Side chains at a nanobody interface with a DUF2004 protein

We start with a nanobody of 117 residues that has no settled way of sitting on its target, a DUF2004 domain-containing protein from Clostridiaceae. Every structure here, and every gain, loss or tie, is computed rather than measured.

Here is the target: MLDKNTIIQNLQNEGLDEIDEIEYDDEDVIVLNFFYTFDETELDAARQFANDNAEEEKTEDEWYEECFLPYLTDMAADNIKDIVDEIGEKFDLEGEFILYEMDRDYHDQCECILVLTKKGKDVDIEQILEEIEQ

And here is the starting binder: EVQLVESGGGLVQPGRSLTLSCAASGSTKGLYLMGWYRQAPGKQRELVAAIDGSSTDYADSVKGRFTISRDNAKNSIYLQMNSLRPEDTALYYCARIRLFFRLADYWGQGTQVTVSS

The two are predicted to dock like this:
């Protein structure tokens, strides 16, 4: 049996924000919706990356869409994967997640869906999300 | 946490206009998708208008009459309601909406709009 409350608490302690459990009819599966919030150090790193990699002739749109936002997305994905892997080792789980796209005007948080399952359970995150959306 | 406060409601005659305001305070991160909902007596709360960045979406019953807008400098969204009808009478709520399911998860306390002769 999965200890949902303890798992959610551990995710919160790692800094994931506003975690909401989505009801799903399988006791071996936990579906979570949450936000990854960038701190100023992370935002500054993304800005520095974009400044270093944007050519002088690049438009402001290209600076955001080709450099800044992809860097933030990759950073969030890497950090979430590390957190999910750590939780997976602690609770004998596997995790798969999806990140929603950010916008140049609204990039202080990245919204995420995470599916956690017992190790060895064969799951399809897209199938699970389709079942929930019905 | 974010706090959402609506204002601008009141009693107006049919055909008149009102502007509703929603100011966000506290933790104002994560306000990408926001909207206005309304709930008439005895009915379920329904989405009236939503804005994500600069894209807008409207309920069919208010298209062409209502306009949602936002002012990022003030952390505020607005609902311009023109050509008001008695069926627009409702308690109007401002909400933050998650992209997942477009599920509203933070609400204001609401502002009453009454359209009556």
């Amino acid at each position: 049996m999965l200890d949902k409350n303890t798992i959610i608490q551990n995710l919160q302690n790692e800094g994931l924000d506003e975690i909401d459990e989505i009801e799903y009819d399988d006791e071996d599966v936990i579906v979570l919706n949450f936000f990854y919030t960038f701190d100023e150090t992370e935002l500054d790193a993304a800005r520095q990356f974009a400044n270093d990699n944007a050519e002088e002739e690049k438009t402001e749109d290209e600076w955001y869409e080709e450099c800044f936002l992809p860097y933030l997305t990759d950073m969030a994905a890497d950090n979430i994967k590390d957190i999910v892997d750590e939780i997976g080792e602690k609770f004998d789980l596997e995790g798969e997640f999806i990140l929603y796209e950010m916008d140049r005007d609204y990039h202080d948080q990245c919204e995420c869906i995470l599916v956690l399952t017992k190790k060895g359970k064969d799951v399809d995150i897209e199938q699970i999300l389709e079942e929930i959306e019905q | 946490e974010v706090q959402l406060v609506e204002s601008g409601g009141g009693l107006v005659q049919p055909g008149r206009s009102l502007t509703l305001s929603c100011a966000a305070s506290g933790s104002t991160k994560g306000l990408y998708l926001m909207g206005w909902y309304r709930q008439a007596p005895g009915k379920q709360r329904e989405l009236v208008a939503a804005i994500d960045g600069s894209s807008t979406d409207y309920a069919d019953s208010v298209k062409g009459r209502f306009t949602i807008s936002r002012d990022n400098a003030k952390n505020s969204i607005y609902l311009q309601m023109n050509s008001l009808r008695p069926e627009d009478t409702a308690l109007y709520y401002c909400a933050r909406i998650r992209l997942f399911f477009r599920l509203a998860d933070y609400w204001g306390q609401g502002t009453q709009v009454t359209v009556s002769s």

Numbering runs sequentially along each chain, with no antibody scheme. We compare each candidate with the parent sequence, meaning the best design so far.

We begin with L31→I/G53→Y/F100→T, one mutation in each of the binder's three CDR loops. Without a reliable pose, we cannot say what the old residues touch. In this variant, the binder's predicted hold on the target is weaker. Its placement is uncertain too, so contacts offer no explanation.

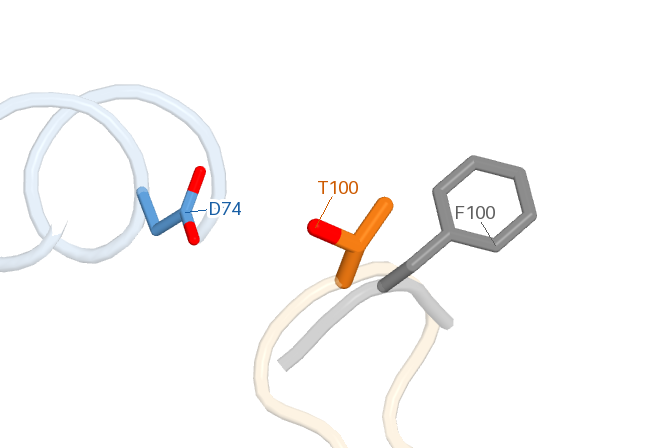
Here is F100→T near target D74, with the old binder laid onto the new pose, the old side chain gray, the new one orange and target residues blue. Here and below, any dashes link polar atoms that lie close in one sampled model; some don't hold up in repeat predictions, and the text doesn't count them.

Next comes L31→E/R98→Q/Y106→R, changing binder residues in CDR1 and CDR3 whose partners are unknown. The modelled grip is looser than before. All three mutations alter charge, but no clear pose emerges and we cannot separate their effects.

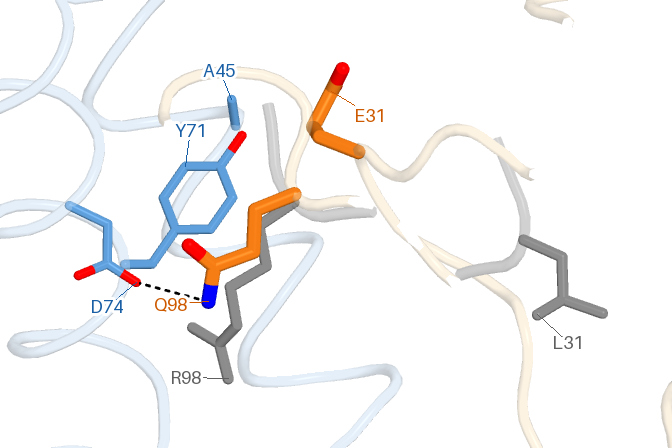
R98→Q and L31→E appear with target A45, Y71 and D74, the old binder laid onto the new pose.

K29→T replaces a CDR1 lysine, also without known contacts, with a short, neutral side chain. Honestly, the prediction looks like a wash. The binder remains unsettled, and we keep the parent sequence.

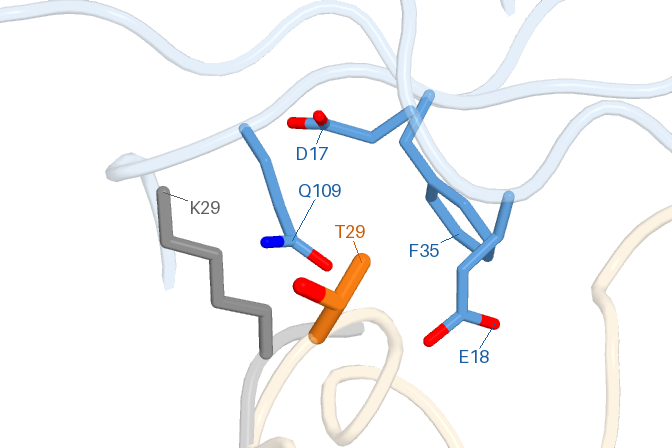
K29→T appears with target D17, E18, F35 and Q109, the old binder laid onto the new pose.

Next door, G30→N adds an amide side chain at a glycine we cannot yet place. Affinity is estimated to be close to that of the parent sequence. N30 does rest against target F35 and Q109, but that brings no clear benefit, and the mutation is not carried forward.

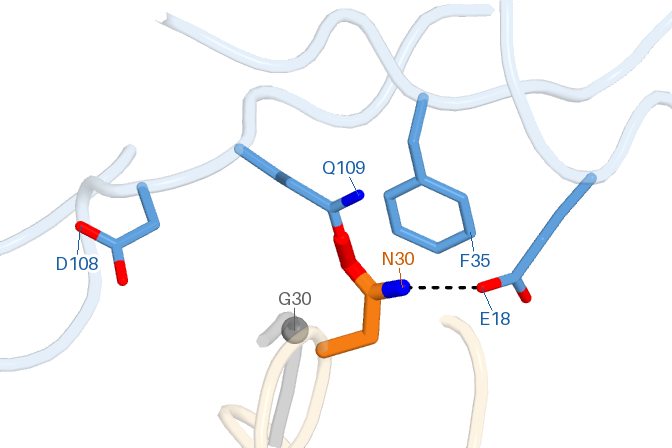
We see G30→N with target E18, F35, D108 and Q109.

F101→Y adds a hydroxyl to a CDR3 ring whose surroundings are undefined. The binder's computed hold is essentially unchanged. There is no dependable pose to interpret, and the parent sequence stays.

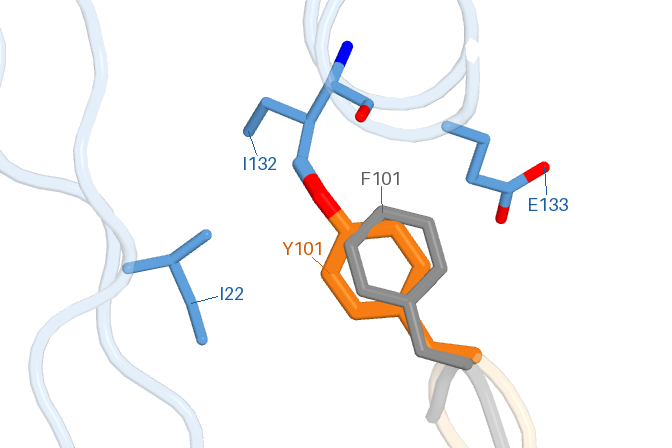
F101→Y is shown with target I22, I132 and E133.

F100→D turns the neighboring phenylalanine, likewise unplaced, into a small acid. The predicted grip is looser than before. We have no contacts to consult, though losing hydrophobic surface and adding negative charge could both be costly against such an acidic target.

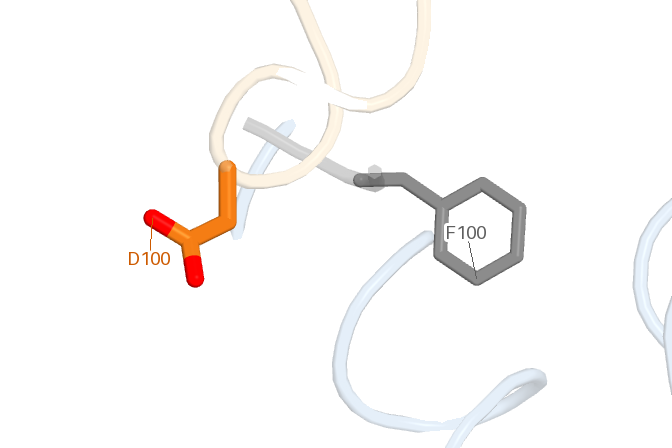
For F100→D, the old binder is laid onto the new pose, with no target residue near enough to draw.

Now take G30→L/L31→T/L103→I, still with no known partners for the old residues. Honestly, this mutant looks like a step backward in the prediction. Its position is unresolved, and so is the cause.

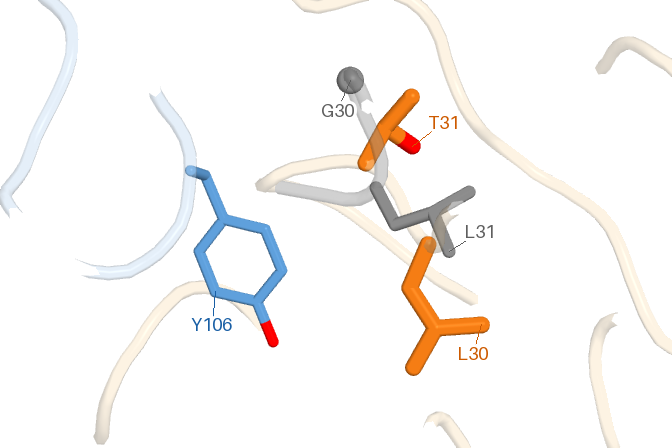
G30→L and L31→T appear near target Y106, the old binder laid onto the new pose.

L103→R exchanges that same unplaced CDR3 leucine for a long, positive side chain. Affinity is estimated to be far higher than that of the parent sequence. The binder now has a defined pose, with R103 forming a salt bridge to target D20 and a hydrogen bond to target N33. Arginine probably anchors the loop through polar contacts that leucine and isoleucine cannot supply. This candidate becomes the parent sequence.

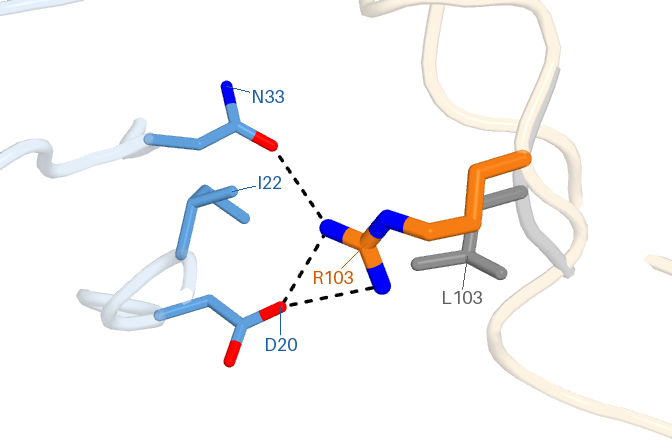
We see L103→R with target D20, I22 and N33.

F100→W enlarges a binder ring that now lies against target I22, N33 and I113, while its backbone hydrogen-bonds to E111. The predicted hold is weaker. Tryptophan keeps the backbone bond, I22 and I113, leaves N33, and reaches target Y100, L129, I132 and E133. Touching more need not mean fitting better, and the bulkier ring may sit awkwardly here.

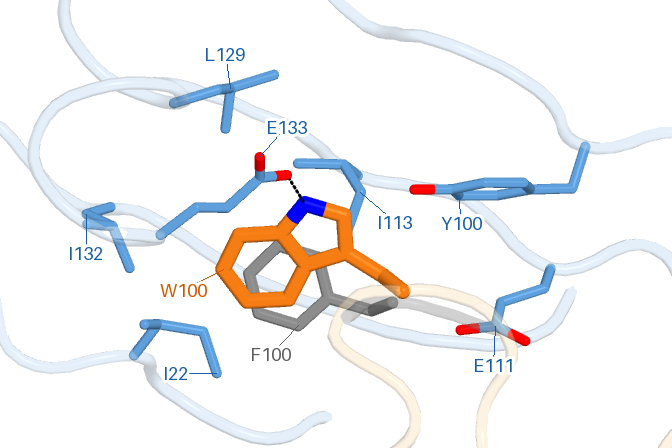
F100→W is shown among target I22, Y100, E111, I113, L129, I132 and E133.

Consider K29→E/G53→D/Y106→I. Binder K29 leans on target D108, binder G53 grazes target D103 and Y106, and the binder's own Y106 just brushes target E18. This variant's modelled grip is looser than before. E29 meets target D108 and Q109, D53 lies near target D103 and D105, and I106 still hardly reaches E18. Both new acids face acids, so repulsion is a plausible cause, though neither is tested alone.

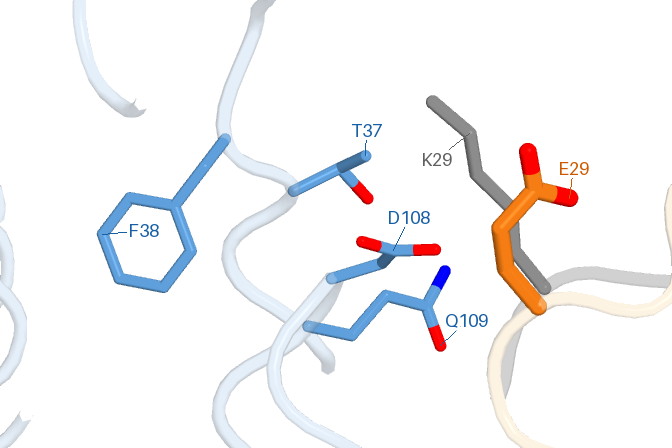
K29→E appears with target T37, F38, D108 and Q109.

G30→Y puts a large ring on a glycine whose backbone hydrogen-bonds to target Q109. Honestly, the computed result looks like a wash. Y30 hydrogen-bonds to target D17 and T37 and lies against D17, E18, F35 and Q109. Meanwhile, binder K29 loses target D108, and binder R103 loses its bond to target N33. Gains and losses may cancel, and we keep the parent sequence.

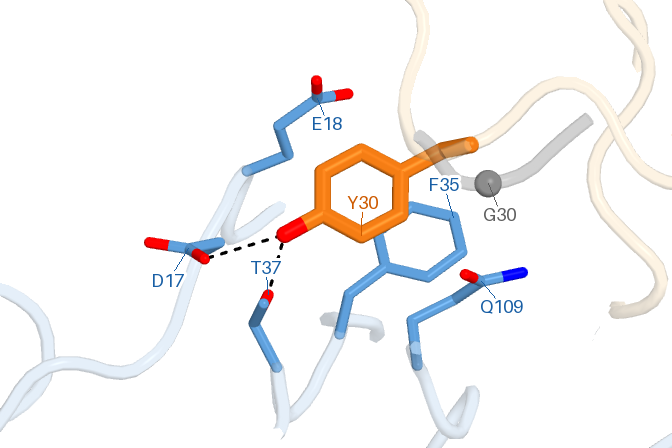
We see G30→Y with target D17, E18, F35, T37 and Q109.

R98→N shortens a CDR3 arginine that forms a salt bridge with target E18, hydrogen-bonds to the backbones of E18 and N33 and to the N33 side chain, and rests on N33 and F35. Estimated affinity is far lower than that of the parent sequence. The binder no longer has a reliable pose. Asparagine presumably lacks both the reach and the charge to maintain that network.

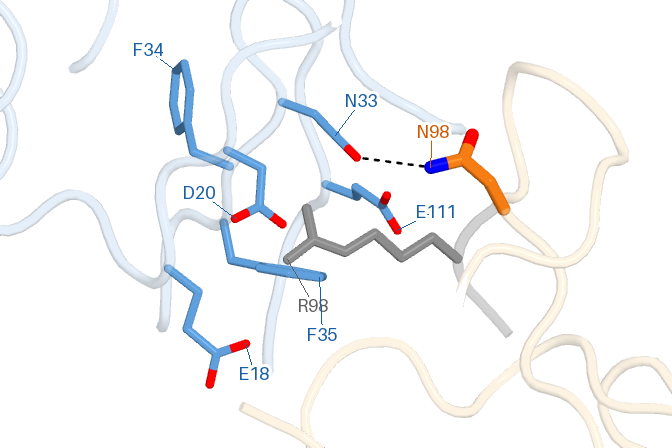
R98→N is shown with target E18, D20, N33, F34, F35 and E111.

K29→H/R98→L changes the same arginine, along with the lysine beside target D108. The binder's predicted hold is far weaker, and again the pose is lost. Leucine offers neither charge nor side-chain hydrogen bonds. The previous candidate suggests that losing R98 is explanation enough, although H29 may contribute.

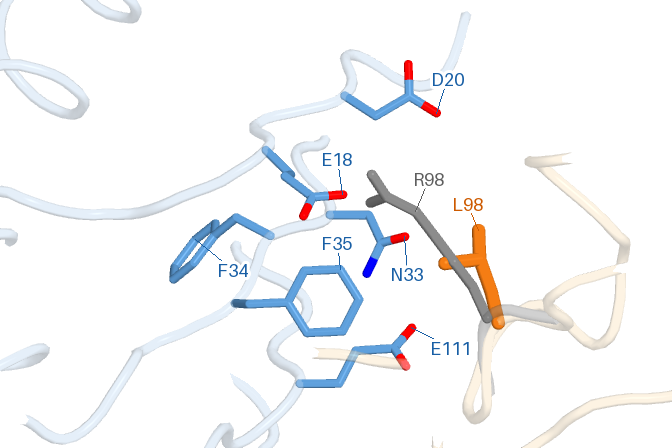
R98→L appears with target E18, D20, N33 and F35, the variant laid onto the earlier design's pose.

Y32→R/F101→G removes two binder rings. Y32 in CDR1 sits against target D103 and Y106, and F101 against target L129, I132 and E133. The modelled grip is tighter than before. R32 keeps both of tyrosine's partners and adds a hydrogen bond to the backbone of target E101. G101 makes no lasting contact, but binder F100 gains packing against target Y100 and I132. Perhaps arginine suits the acidic loop while glycine lets CDR3 settle, but we cannot divide the credit. Both mutations enter the parent sequence.

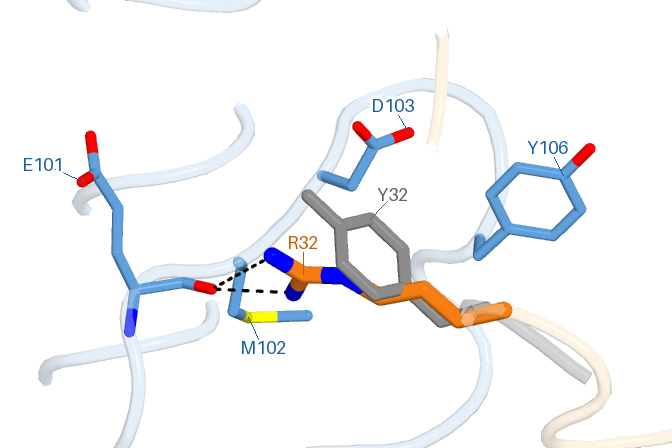
We see Y32→R with target E101, M102, D103 and Y106.

With R98→K/F100→S, we change the arginine that engages target E18, N33 and F35, and the ring now nestled among target I22, Y100, I113, L129, I132 and E133. Honestly, the prediction looks like a large step backward. K98 hydrogen-bonds to target N33 and touches F35 and E111, but loses the links to E18. S100 hydrogen-bonds to target N33 and E111, yet packs against only Y100 and I113. Binder K29, R70 and R96 lose packing too. Charge alone may not replace arginine's branched head, and serine probably underfills its site.

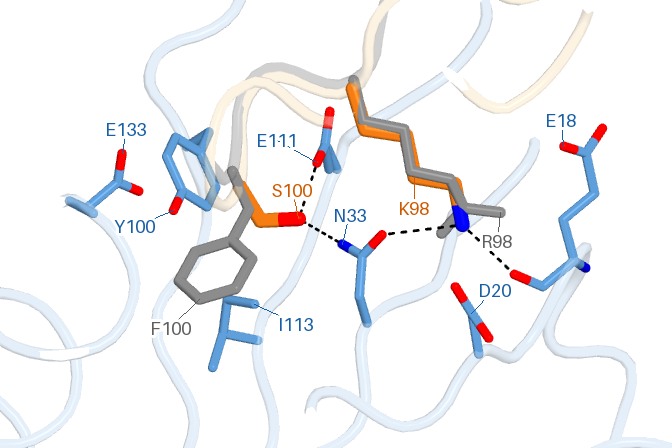
F100→S and R98→K appear with target E18, N33, Y100, E111 and I113.

K29→H/G53→D/R103→H alters the lysine on target D108, the glycine skimming target D103 and the arginine paired with target D20. Affinity is estimated to be far below that of the parent sequence. H29 contacts target D108 and Q109, D53 again faces target D103 and D105, and H103 scarcely reaches D20. Binder R98 also loses its salt bridge to target E18. Broken charge pairs and added repulsion likely act together.

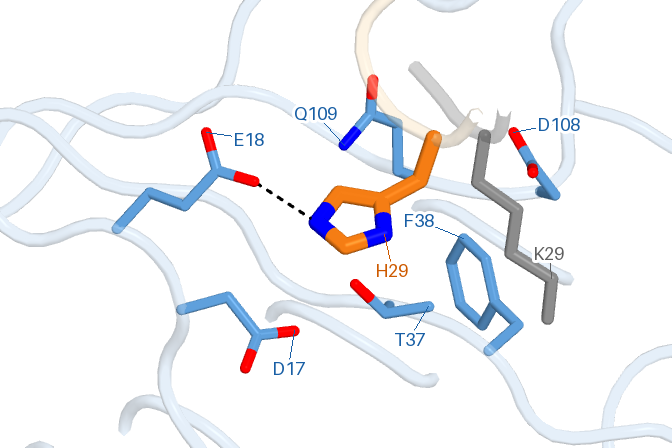
K29→H is shown with target D17, E18, T37, F38, D108 and Q109.

Now consider K29→T/G30→N/F100→L. K29 rests on target D108, G30 lightly touches target D108 and Q109, and F100 occupies the largely hydrophobic patch around target I22 and I113. In this variant, the binder's predicted hold is stronger. T29 only grazes target Q109, while N30 lies against F35 and Q109. L100 contacts target I22, N33, Y100, I113 and E133 and keeps the backbone bond to E111, and binder G101 gains a backbone hydrogen bond to target E133. A smaller hydrophobic residue may let the loop seat more closely. The two CDR1 mutations are each neutral in the starting design, but could matter here, so leucine cannot take sole credit. We keep all three.

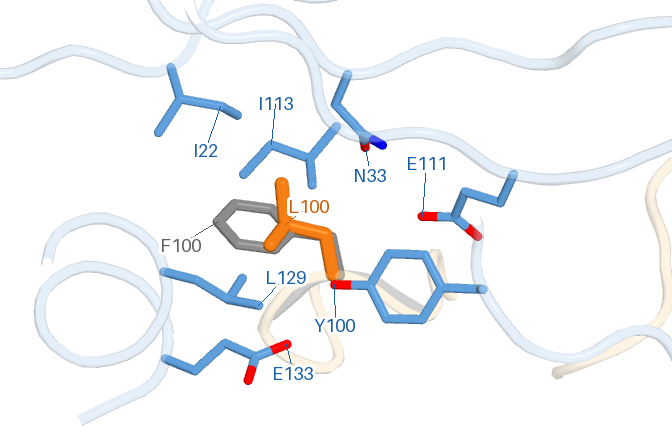
We see F100→L among target I22, N33, Y100, E111, I113, L129 and E133.

That candidate is the best overall. It carries K29→T/G30→N/Y32→R/F100→L/F101→G/L103→R, has a confidently modelled interface, and is predicted to bind far better than the start.

Here is its sequence: EVQLVESGGGLVQPGRSLTLSCAASGSTTNLRLMGWYRQAPGKQRELVAAIDGSSTDYADSVKGRFTISRDNAKNSIYLQMNSLRPEDTALYYCARIRLLGRRADYWGQGTQVTVSS

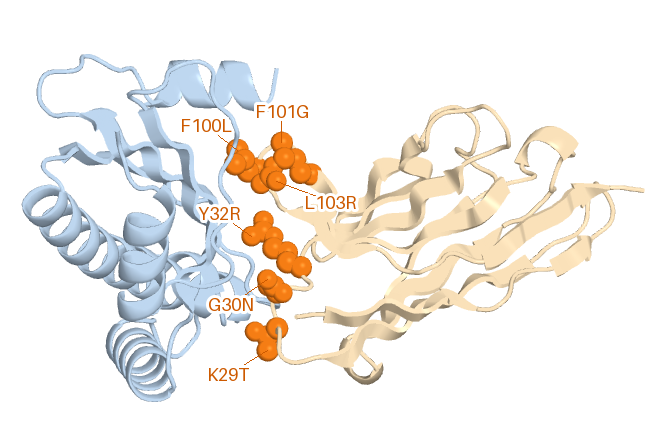
The whole final complex shows the target in pale blue and the binder in pale orange, with side chains that differ from the start as orange spheres.

So what does this target want? The predictions favor arginines in CDR3, with R103 engaging target D20 and N33, R98 engaging target E18, N33 and F35, and R96 adding a salt bridge to E18. At binder position 100 they favor a moderately sized hydrophobic side chain, with the backbones of L99 and L100 bonded to target E111 and a glycine following. Around this core, binder N30 meets target F35 and Q109, R32 meets target E101, D103 and Y106, and framework R70 and N72 hydrogen-bond to that same tyrosine.

The predictions argue against replacing R98 or R103, against tryptophan or small polar residues at binder position 100 and, more tentatively, against acids at binder positions 29 and 53, where the target has acids of its own.